# Replacements in a nanobody against a bacterial DUF3630 family protein

The target was a bacterial DUF3630 family protein, or possibly one domain of it: MGVDHSQSIYLPMSYELVDEVLESWCSAHQLQVSTEYKGEPVRSIQIVGARHSKIQIWVDPVSPAGIVSVHLWDYHSQRKEFSGPVDDLNTLLEEAYQLATKWLDRPKGNR

The starting nanobody, numbered sequentially rather than by an antibody scheme: QVQLVESGGGSVQAGGSLRLSCAASGNTFSLKSFGWFRQAPGKEREGVAALRRDFGYTYYADSVKGRFTVSLDNAKNTVYLQMNSLKPEDTALYYCAADPFPFPPHGIHEDLFDYWGQGTQVTVSA

Predicted complex (target, then binder):
Amino acid sequence: MGVDHSQSIYLPMSYELVDEVLESWCSAHQLQVSTEYKGEPVRSIQIVGARHSKIQIWVDPVSPAGIVSVHLWDYHSQRKEFSGPVDDLNTLLEEAYQLATKWLDRPKGNR
Amino acid sequence: QVQLVESGGGSVQAGGSLRLSCAASGNTFSLKSFGWFRQAPGKEREGVAALRRDFGYTYYADSVKGRFTVSLDNAKNTVYLQMNSLKPEDTALYYCAADPFPFPPHGIHEDLFDYWGQGTQVTVSA
């Protein structure tokens, strides 16, 4: 009588399948993850580069289809989404991180 | 490629209510974010409320929380802003905005939105 995936529309979409991977990945990169904002669950990471440039990475809850999305935002107009099966989450996080480091190396006026 | 048309603005006394509508047309299937912004004379445009289509998540500015409600009718491609308990400081030109990307969990910024309506005036008299 465990949780049935066919009934996920009555359960909140959750971070259960995300958190172990995300915690390990964040630890490996010496990053901090925020798990709550104004009473709502989130999974977001801020990366601060030289000259106060900032990048946000955030992860959505896993969809009923088992898809996870990792999002990247430069606090201006640049956005990117990496999506795939939740089993690929570590790869998606690493792709987002590699792009984030490239964005942090750009001058702010070129964004 | 996408057009947004606001309606429902007007004049109302403080304490009153208005409902703004924003009809989206064109290539709307990719849109994931809908937002309402406002600009009072002499002030910068500020985010008021937003909704993510993919999860139904909402955002509200602190100044409107508990008084305003954003909602989406997917069948009509129309986003609404129900504004209750209106105050004179809510007087502004209200803009609908939309974007193919989700907005982040901590709030909205006008740079996040590629598509904009022309605005509808809301005036709240004391």

All structures and effects on binding described here were computed, not measured.

## Arg52 to Tyr and Asp99 to Glu

The first mutant changed two binder residues that formed salt bridges: Arg52 in CDR2, paired with the target's Asp60, and Asp99 in CDR3, paired with the target's Arg79. Predicted affinity decreased sharply, and the binder could no longer be placed reliably. Tyrosine lacks arginine's charge, while glutamate keeps aspartate's charge but reaches farther. Either change could have disrupted an ion pair, so the starting sequence remained the working design.

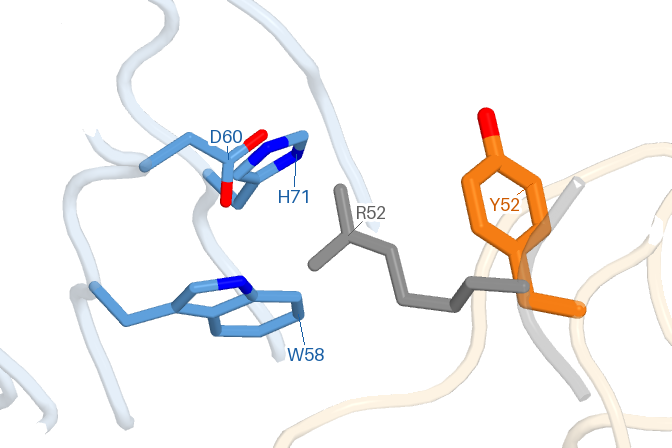
Arg52 to Tyr near the target's Trp58, Asp60 and His71, with the old side chain gray, the new one orange and target residues blue. Each close-up shows one of several predicted models, with close polar atoms joined by dashes; only those that persist from model to model count as bonds in the text.

## Lys32 to Arg and Phe103 to Ile

The binder's Lys32, in CDR1, formed a salt bridge with the target's Glu81, while Phe103 in CDR3 only grazed the target's Trp58. Together, the replacements were predicted to strengthen binding, and this mutant became the working design.

Arg32 kept the bridge, and Ile103 remained at the fringe of Trp58. Arginine's broad guanidinium group may have met the carboxylate better, or isoleucine may have suited the loop. The contacts were essentially unchanged and did not show which mattered.

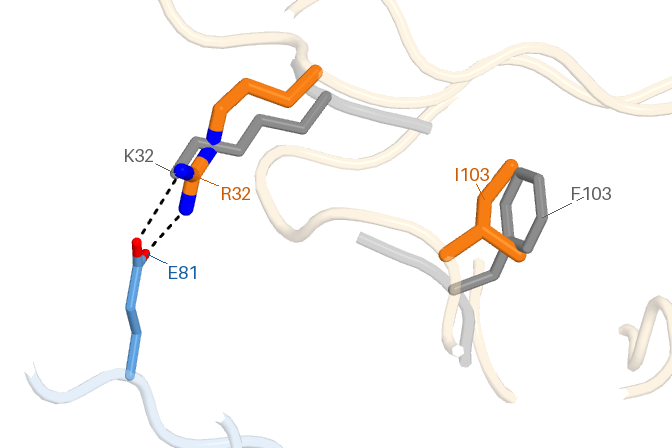
Lys32 to Arg and Phe103 to Ile, shown with the target's Glu81.

## Arg52 to Leu

In the working design, Arg52 lay against the target's Trp58 as well as pairing with Asp60. Replacing it with leucine was computed to be highly unfavorable, leaving no dependable binding pose. Leucine offers a nonpolar surface but neither the reach nor the charge to engage a carboxylate, which probably explained the loss. Arg52 was retained.

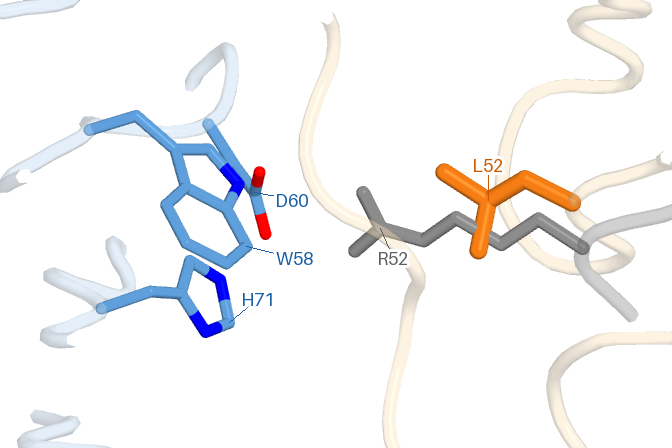
Arg52 to Leu beside the target's Trp58, Asp60 and His71.

## Pro105 to Ile and Leu112 to Asp

Both replacements fell in CDR3. Pro105 rested on the target's Val42 and Trp58, while Leu112 leaned on the target's Trp73 and made a backbone hydrogen bond to Arg79. The modelled interface deteriorated severely, and no credible pose emerged.

Isoleucine lacks the ring with which proline restrains a loop, and aspartate would bring a charge to an aromatic face. Either could have been costly, and neither was kept.

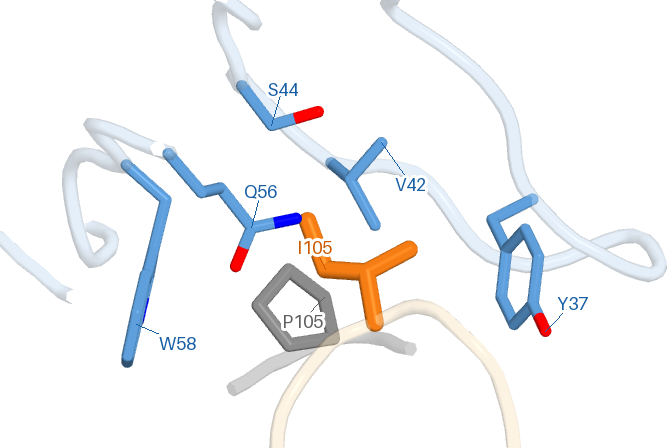
Pro105 to Ile among the target's Tyr37, Val42, Ser44, Gln56 and Trp58.

## Arg52 to Tyr

Here tyrosine was the only replacement, taking over from the arginine that touched the target's Trp58 and bridged to Asp60. It was predicted to diminish binding greatly, with the binder's position left uncertain, and was discarded.

This change alone could therefore account for the first mutant's result, leaving the effect of Glu99 unknown. As neither an aromatic nor an aliphatic side chain substituted for Arg52, its positive charge was the likely requirement.

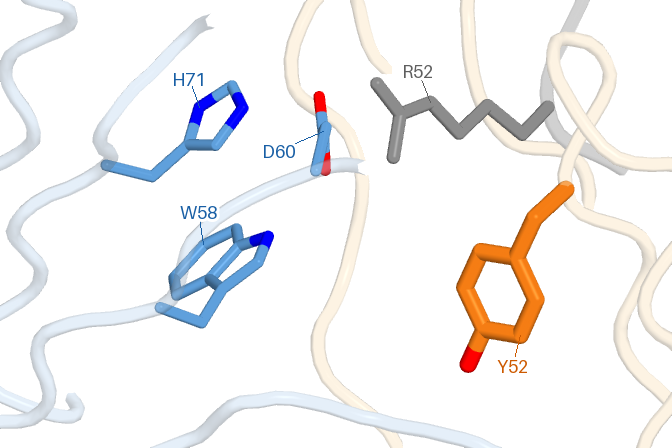
Arg52 to Tyr with the target's Trp58, Asp60 and His71.

## Pro105 to Trp and His106 to Trp

The binder's Pro105 sat against the target's Val42 and Trp58, and its neighbor His106 hydrogen-bonded to the target's Gln56. With tryptophan at both positions, predicted affinity fell steeply, so the working design stood.

The binder shifted, bringing Trp105 against the target's Glu40 and Trp106 against Tyr37, Val42, Ser44 and Trp58. Meanwhile, the binder's Arg52 and Pro102 lost contact with Trp58, and its Pro104 left Trp73. The two bulky rings apparently found their new contacts at the expense of the existing fit.

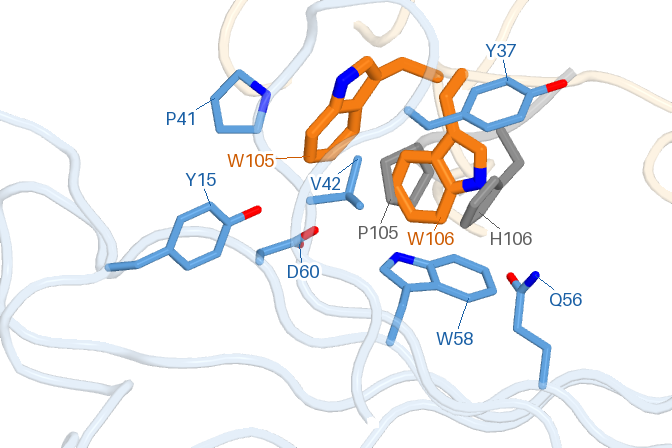
His106 to Trp and Pro105 to Trp, with the old binder laid onto the new pose, near the target's Tyr15, Tyr37, Pro41, Val42, Gln56, Trp58 and Asp60.

## Phe101 to Met and Pro105 to Ala

In CDR3, Phe101 lay along the target's Arg79 and Lys80, and Pro105 spanned the target's Val42 and Trp58. This pair of replacements was predicted to weaken binding and was not adopted.

Met101 touched only Arg79, and Ala105 only Val42. Proline rings often stack well on tryptophan, so losing Trp58 was a plausible cost, although its effect could not be separated from that of the methionine.

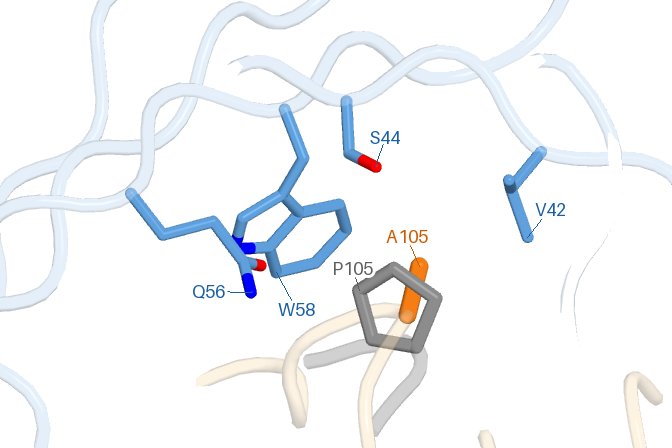
Pro105 to Ala near the target's Val42, Ser44, Gln56 and Trp58.

## Phe55 to Tyr

Phe55, in CDR2, nestled against the target's Met13, Asp60 and Pro61. Adding a hydroxyl to its ring was computed to be unfavorable, and phenylalanine stayed.

Tyr55 touched the same three residues, so the contacts offered no explanation. One possibility was that the hydroxyl lost access to water without finding a hydrogen-bonding partner.

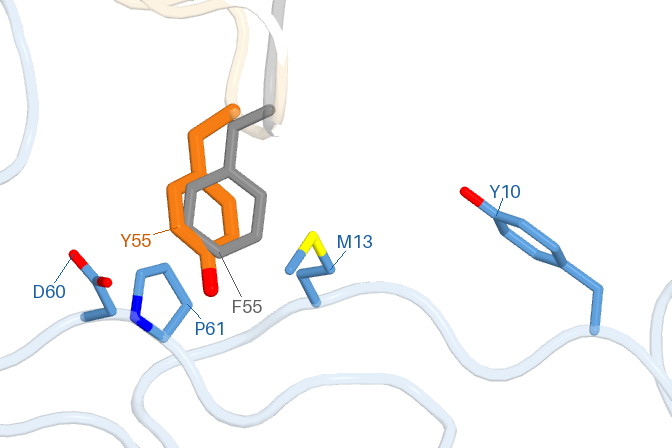
Phe55 to Tyr alongside the target's Tyr10, Met13, Asp60 and Pro61.

## Arg52 to Tyr and Gly56 to Asp

This mutant changed two CDR2 residues: Arg52, the partner of the target's Trp58 and Asp60, and Gly56, which had no consistent contact with the target. Predicted affinity decreased drastically, no trustworthy pose was found, and both replacements were dropped.

Tyr52 had done the same by itself, so the result showed only that Asp56 did not compensate for it.

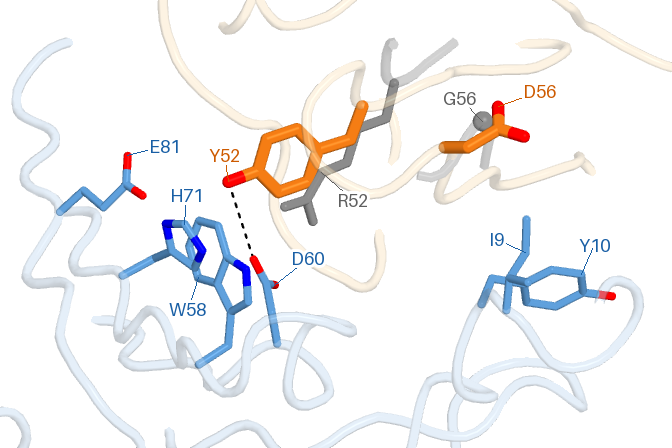
Arg52 to Tyr and Gly56 to Asp, with the target's Ile9, Tyr10, Trp58, Asp60, His71 and Glu81.

## Phe101 to Trp

The binder's Phe101, resting on the target's Arg79 and Lys80, was exchanged for a larger aromatic residue. The modelled interface deteriorated, and the working design was unchanged.

Trp101 kept both contacts and also reached the target's Glu81, but the adjacent binder residue Pro102 lost its contact with the target's His71. The wider ring may have nudged that part of the loop out of place.

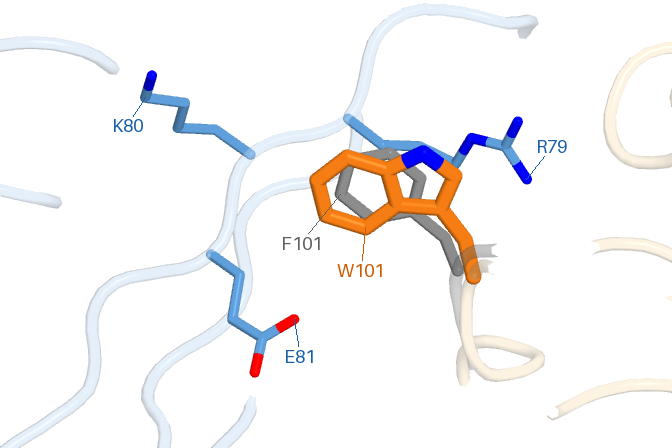
Phe101 to Trp next to the target's Arg79, Lys80 and Glu81.

## Arg32 to Met and Leu112 to Lys

The binder's Arg32 paired with the target's Glu81, while Leu112 touched the target's Trp73 and hydrogen-bonded through the backbone to Arg79. These replacements were predicted to weaken binding severely, with no well-defined pose, and were set aside.

Methionine cannot form the salt bridge, and lysine would place a positive charge near Arg79 where a nonpolar side chain had been. Both mutants with a charge at position 112 fared badly, but each carried a second replacement that could have been responsible.

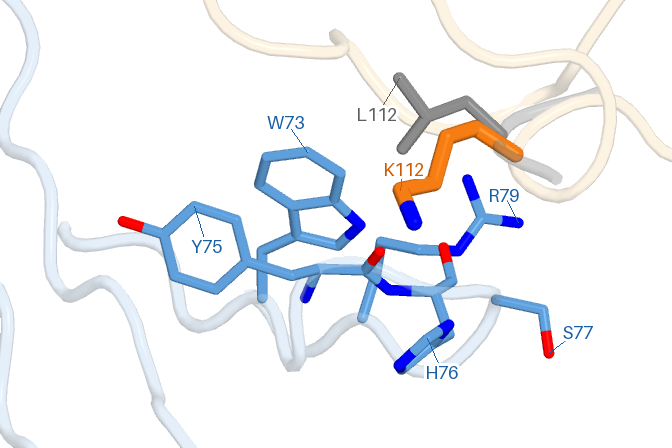
Leu112 to Lys, with the mutant laid onto the earlier design's pose, near the target's Trp73, Tyr75, His76, Ser77 and Arg79.

## Phe101 to Arg

Arginine replaced the CDR3 phenylalanine that lay against the target's Arg79 and Lys80. Predicted affinity increased, and this mutant became the working design.

Arg101 lay against Arg79 despite their like charges, and the pose shifted. The binder's Pro102 gained a backbone hydrogen bond to Arg79 and its His106 met the target's Lys38, while Arg52 and Pro102 came away from Trp58. Flat guanidinium groups can stack on each other, which may have made the pairing tolerable. The benefit probably came from the resettled loop, since the larger contact area of tryptophan at this position had not helped.

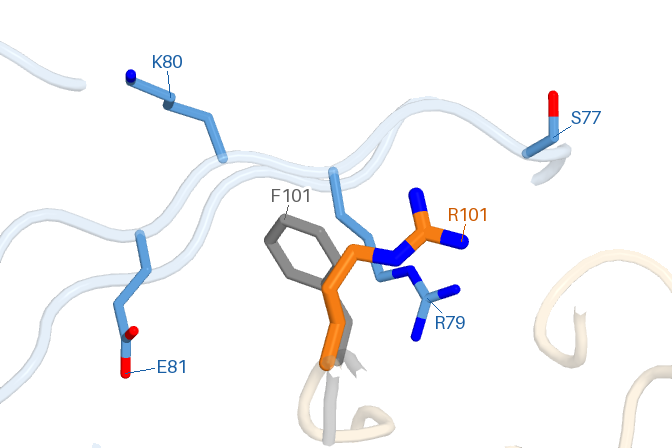
Phe101 to Arg near the target's Ser77, Arg79, Lys80 and Glu81.

## Ile103 to Tyr

The binder's Ile103 now brushed only lightly against the target's Trp58 and Arg79. Tyrosine here was predicted to diminish binding, so isoleucine was kept.

Tyr103 made only marginal contact with Trp58, yet the binder moved. Its Pro102 regained Trp58, and its His106 traded the contact with Lys38 for a backbone hydrogen bond to the target's Tyr37. The binder's Asp54 also came close to the target's Asp60. That repulsion may have contributed, suggesting that position 103 acted indirectly through the pose.

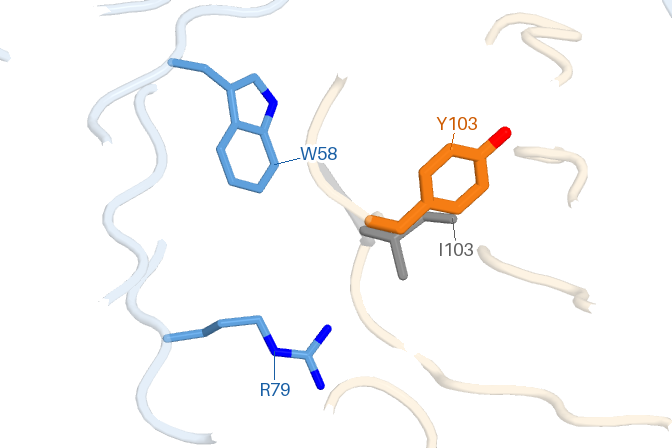
Ile103 to Tyr with the target's Trp58 and Arg79.

## Tyr57 to Phe and Asp111 to Ala

Tyr57 in CDR2 scarcely reached the target's Pro61, and Asp111 in CDR3 lay against the target's His76. The double replacement was predicted to boost binding and was carried forward as the working design.

Phe57 settled onto Pro61, while Ala111 touched both His76 and Ser77. Shedding a hydroxyl and a carboxylate may have let these residues approach the target's loops with less cost in displaced water. Neither change was tested alone, so the credit belonged to the pair.

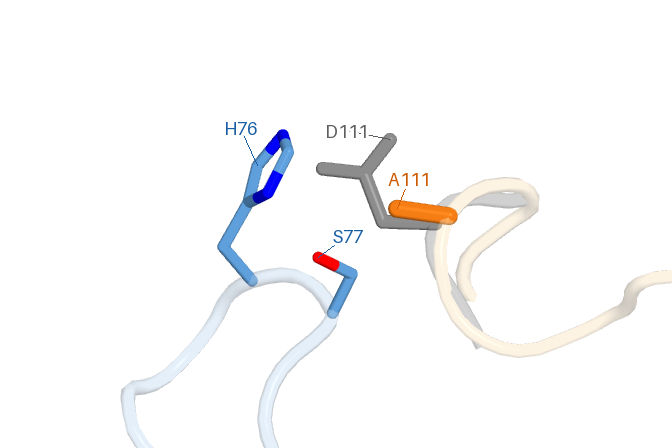
Asp111 to Ala beside the target's His76 and Ser77.

## Phe34 to Met and His109 to Tyr

Phe34 in CDR1 made no lasting contact with the target, whereas His109 in CDR3 rested on the target's Trp73. Predicted affinity was essentially unchanged, and the working design stayed as it was.

Met34 likewise stayed out of the interface, and Tyr109 kept the contact with Trp73. Either ring seemed able to cover that tryptophan.

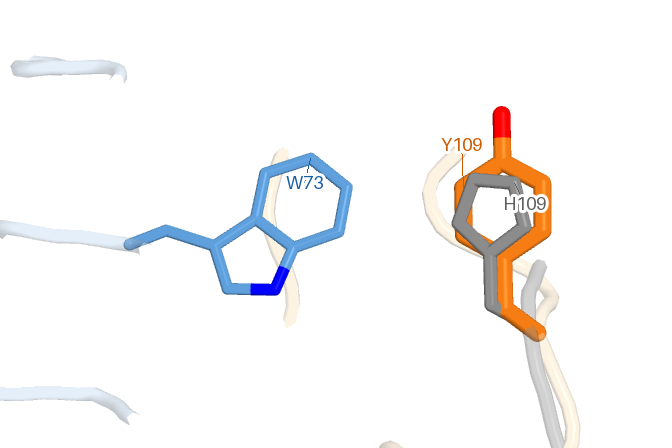
His109 to Tyr against the target's Trp73.

## Phe57 to Ser

The binder's Phe57, seated on the target's Pro61, was replaced by a small polar residue. The change was computed to be unfavorable and was not retained.

Ser57 had no steady contact with the target. It was probably too short to reach Pro61, supporting a role for the ring at this position.

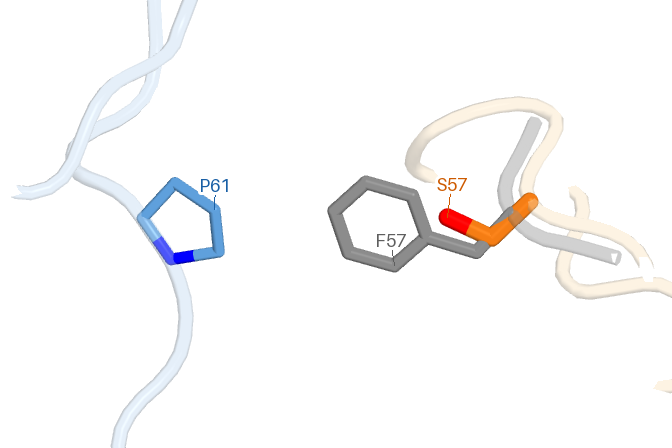
Phe57 to Ser near the target's Pro61.

## The best design and what the target favored

The best design combined Lys32 to Arg, Tyr57 to Phe, Phe101 to Arg, Phe103 to Ile and Asp111 to Ala. Its interface was modelled with confidence, and its predicted affinity was far higher than at the start.

Its sequence was: QVQLVESGGGSVQAGGSLRLSCAASGNTFSLRSFGWFRQAPGKEREGVAALRRDFGFTYYADSVKGRFTVSLDNAKNTVYLQMNSLKPEDTALYYCAADPRPIPPHGIHEALFDYWGQGTQVTVSA

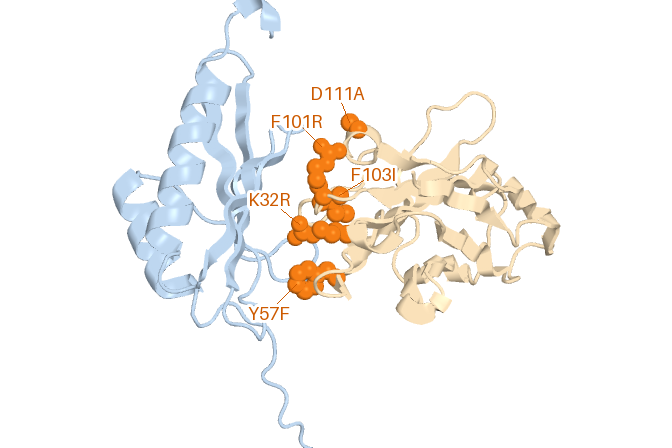
The whole final complex, with the target pale blue, the binder pale orange and side chains that differ from the start as orange spheres.

The predictions favored opposite charges facing the target's charged residues. The clearest case was the binder's Arg52 at Asp60, where both leucine and tyrosine were very costly. The binder's Arg32, Asp99 and framework Asp62 bridged to Glu81, Arg79 and Lys38, respectively, though none was tested alone. Arg101 was the exception, preferred over phenylalanine and tryptophan even beside the target's Arg79.

Across the target's strands, the predictions favored compact CDR3 side chains: Pro102 on His71, Pro104 on Trp58 and Trp73, Pro105 on Trp58 and the nearby Val42, and Leu112 on Trp73. Position 109 accepted histidine or tyrosine, and isoleucine was preferred to tyrosine at 103. On the target's loops, they favored the binder's Phe55 and Phe57 around Pro61 and, as part of a pair, a small uncharged Ala111 at His76 and Ser77.

The predictions argued against removing the charge at binder position 52, adding a hydroxyl at 55, shrinking 57 to serine, or putting tryptophan at 101. Less certainly, because the evidence came from double mutants, they argued against replacing Pro105, enlarging His106 or placing a charge at 112.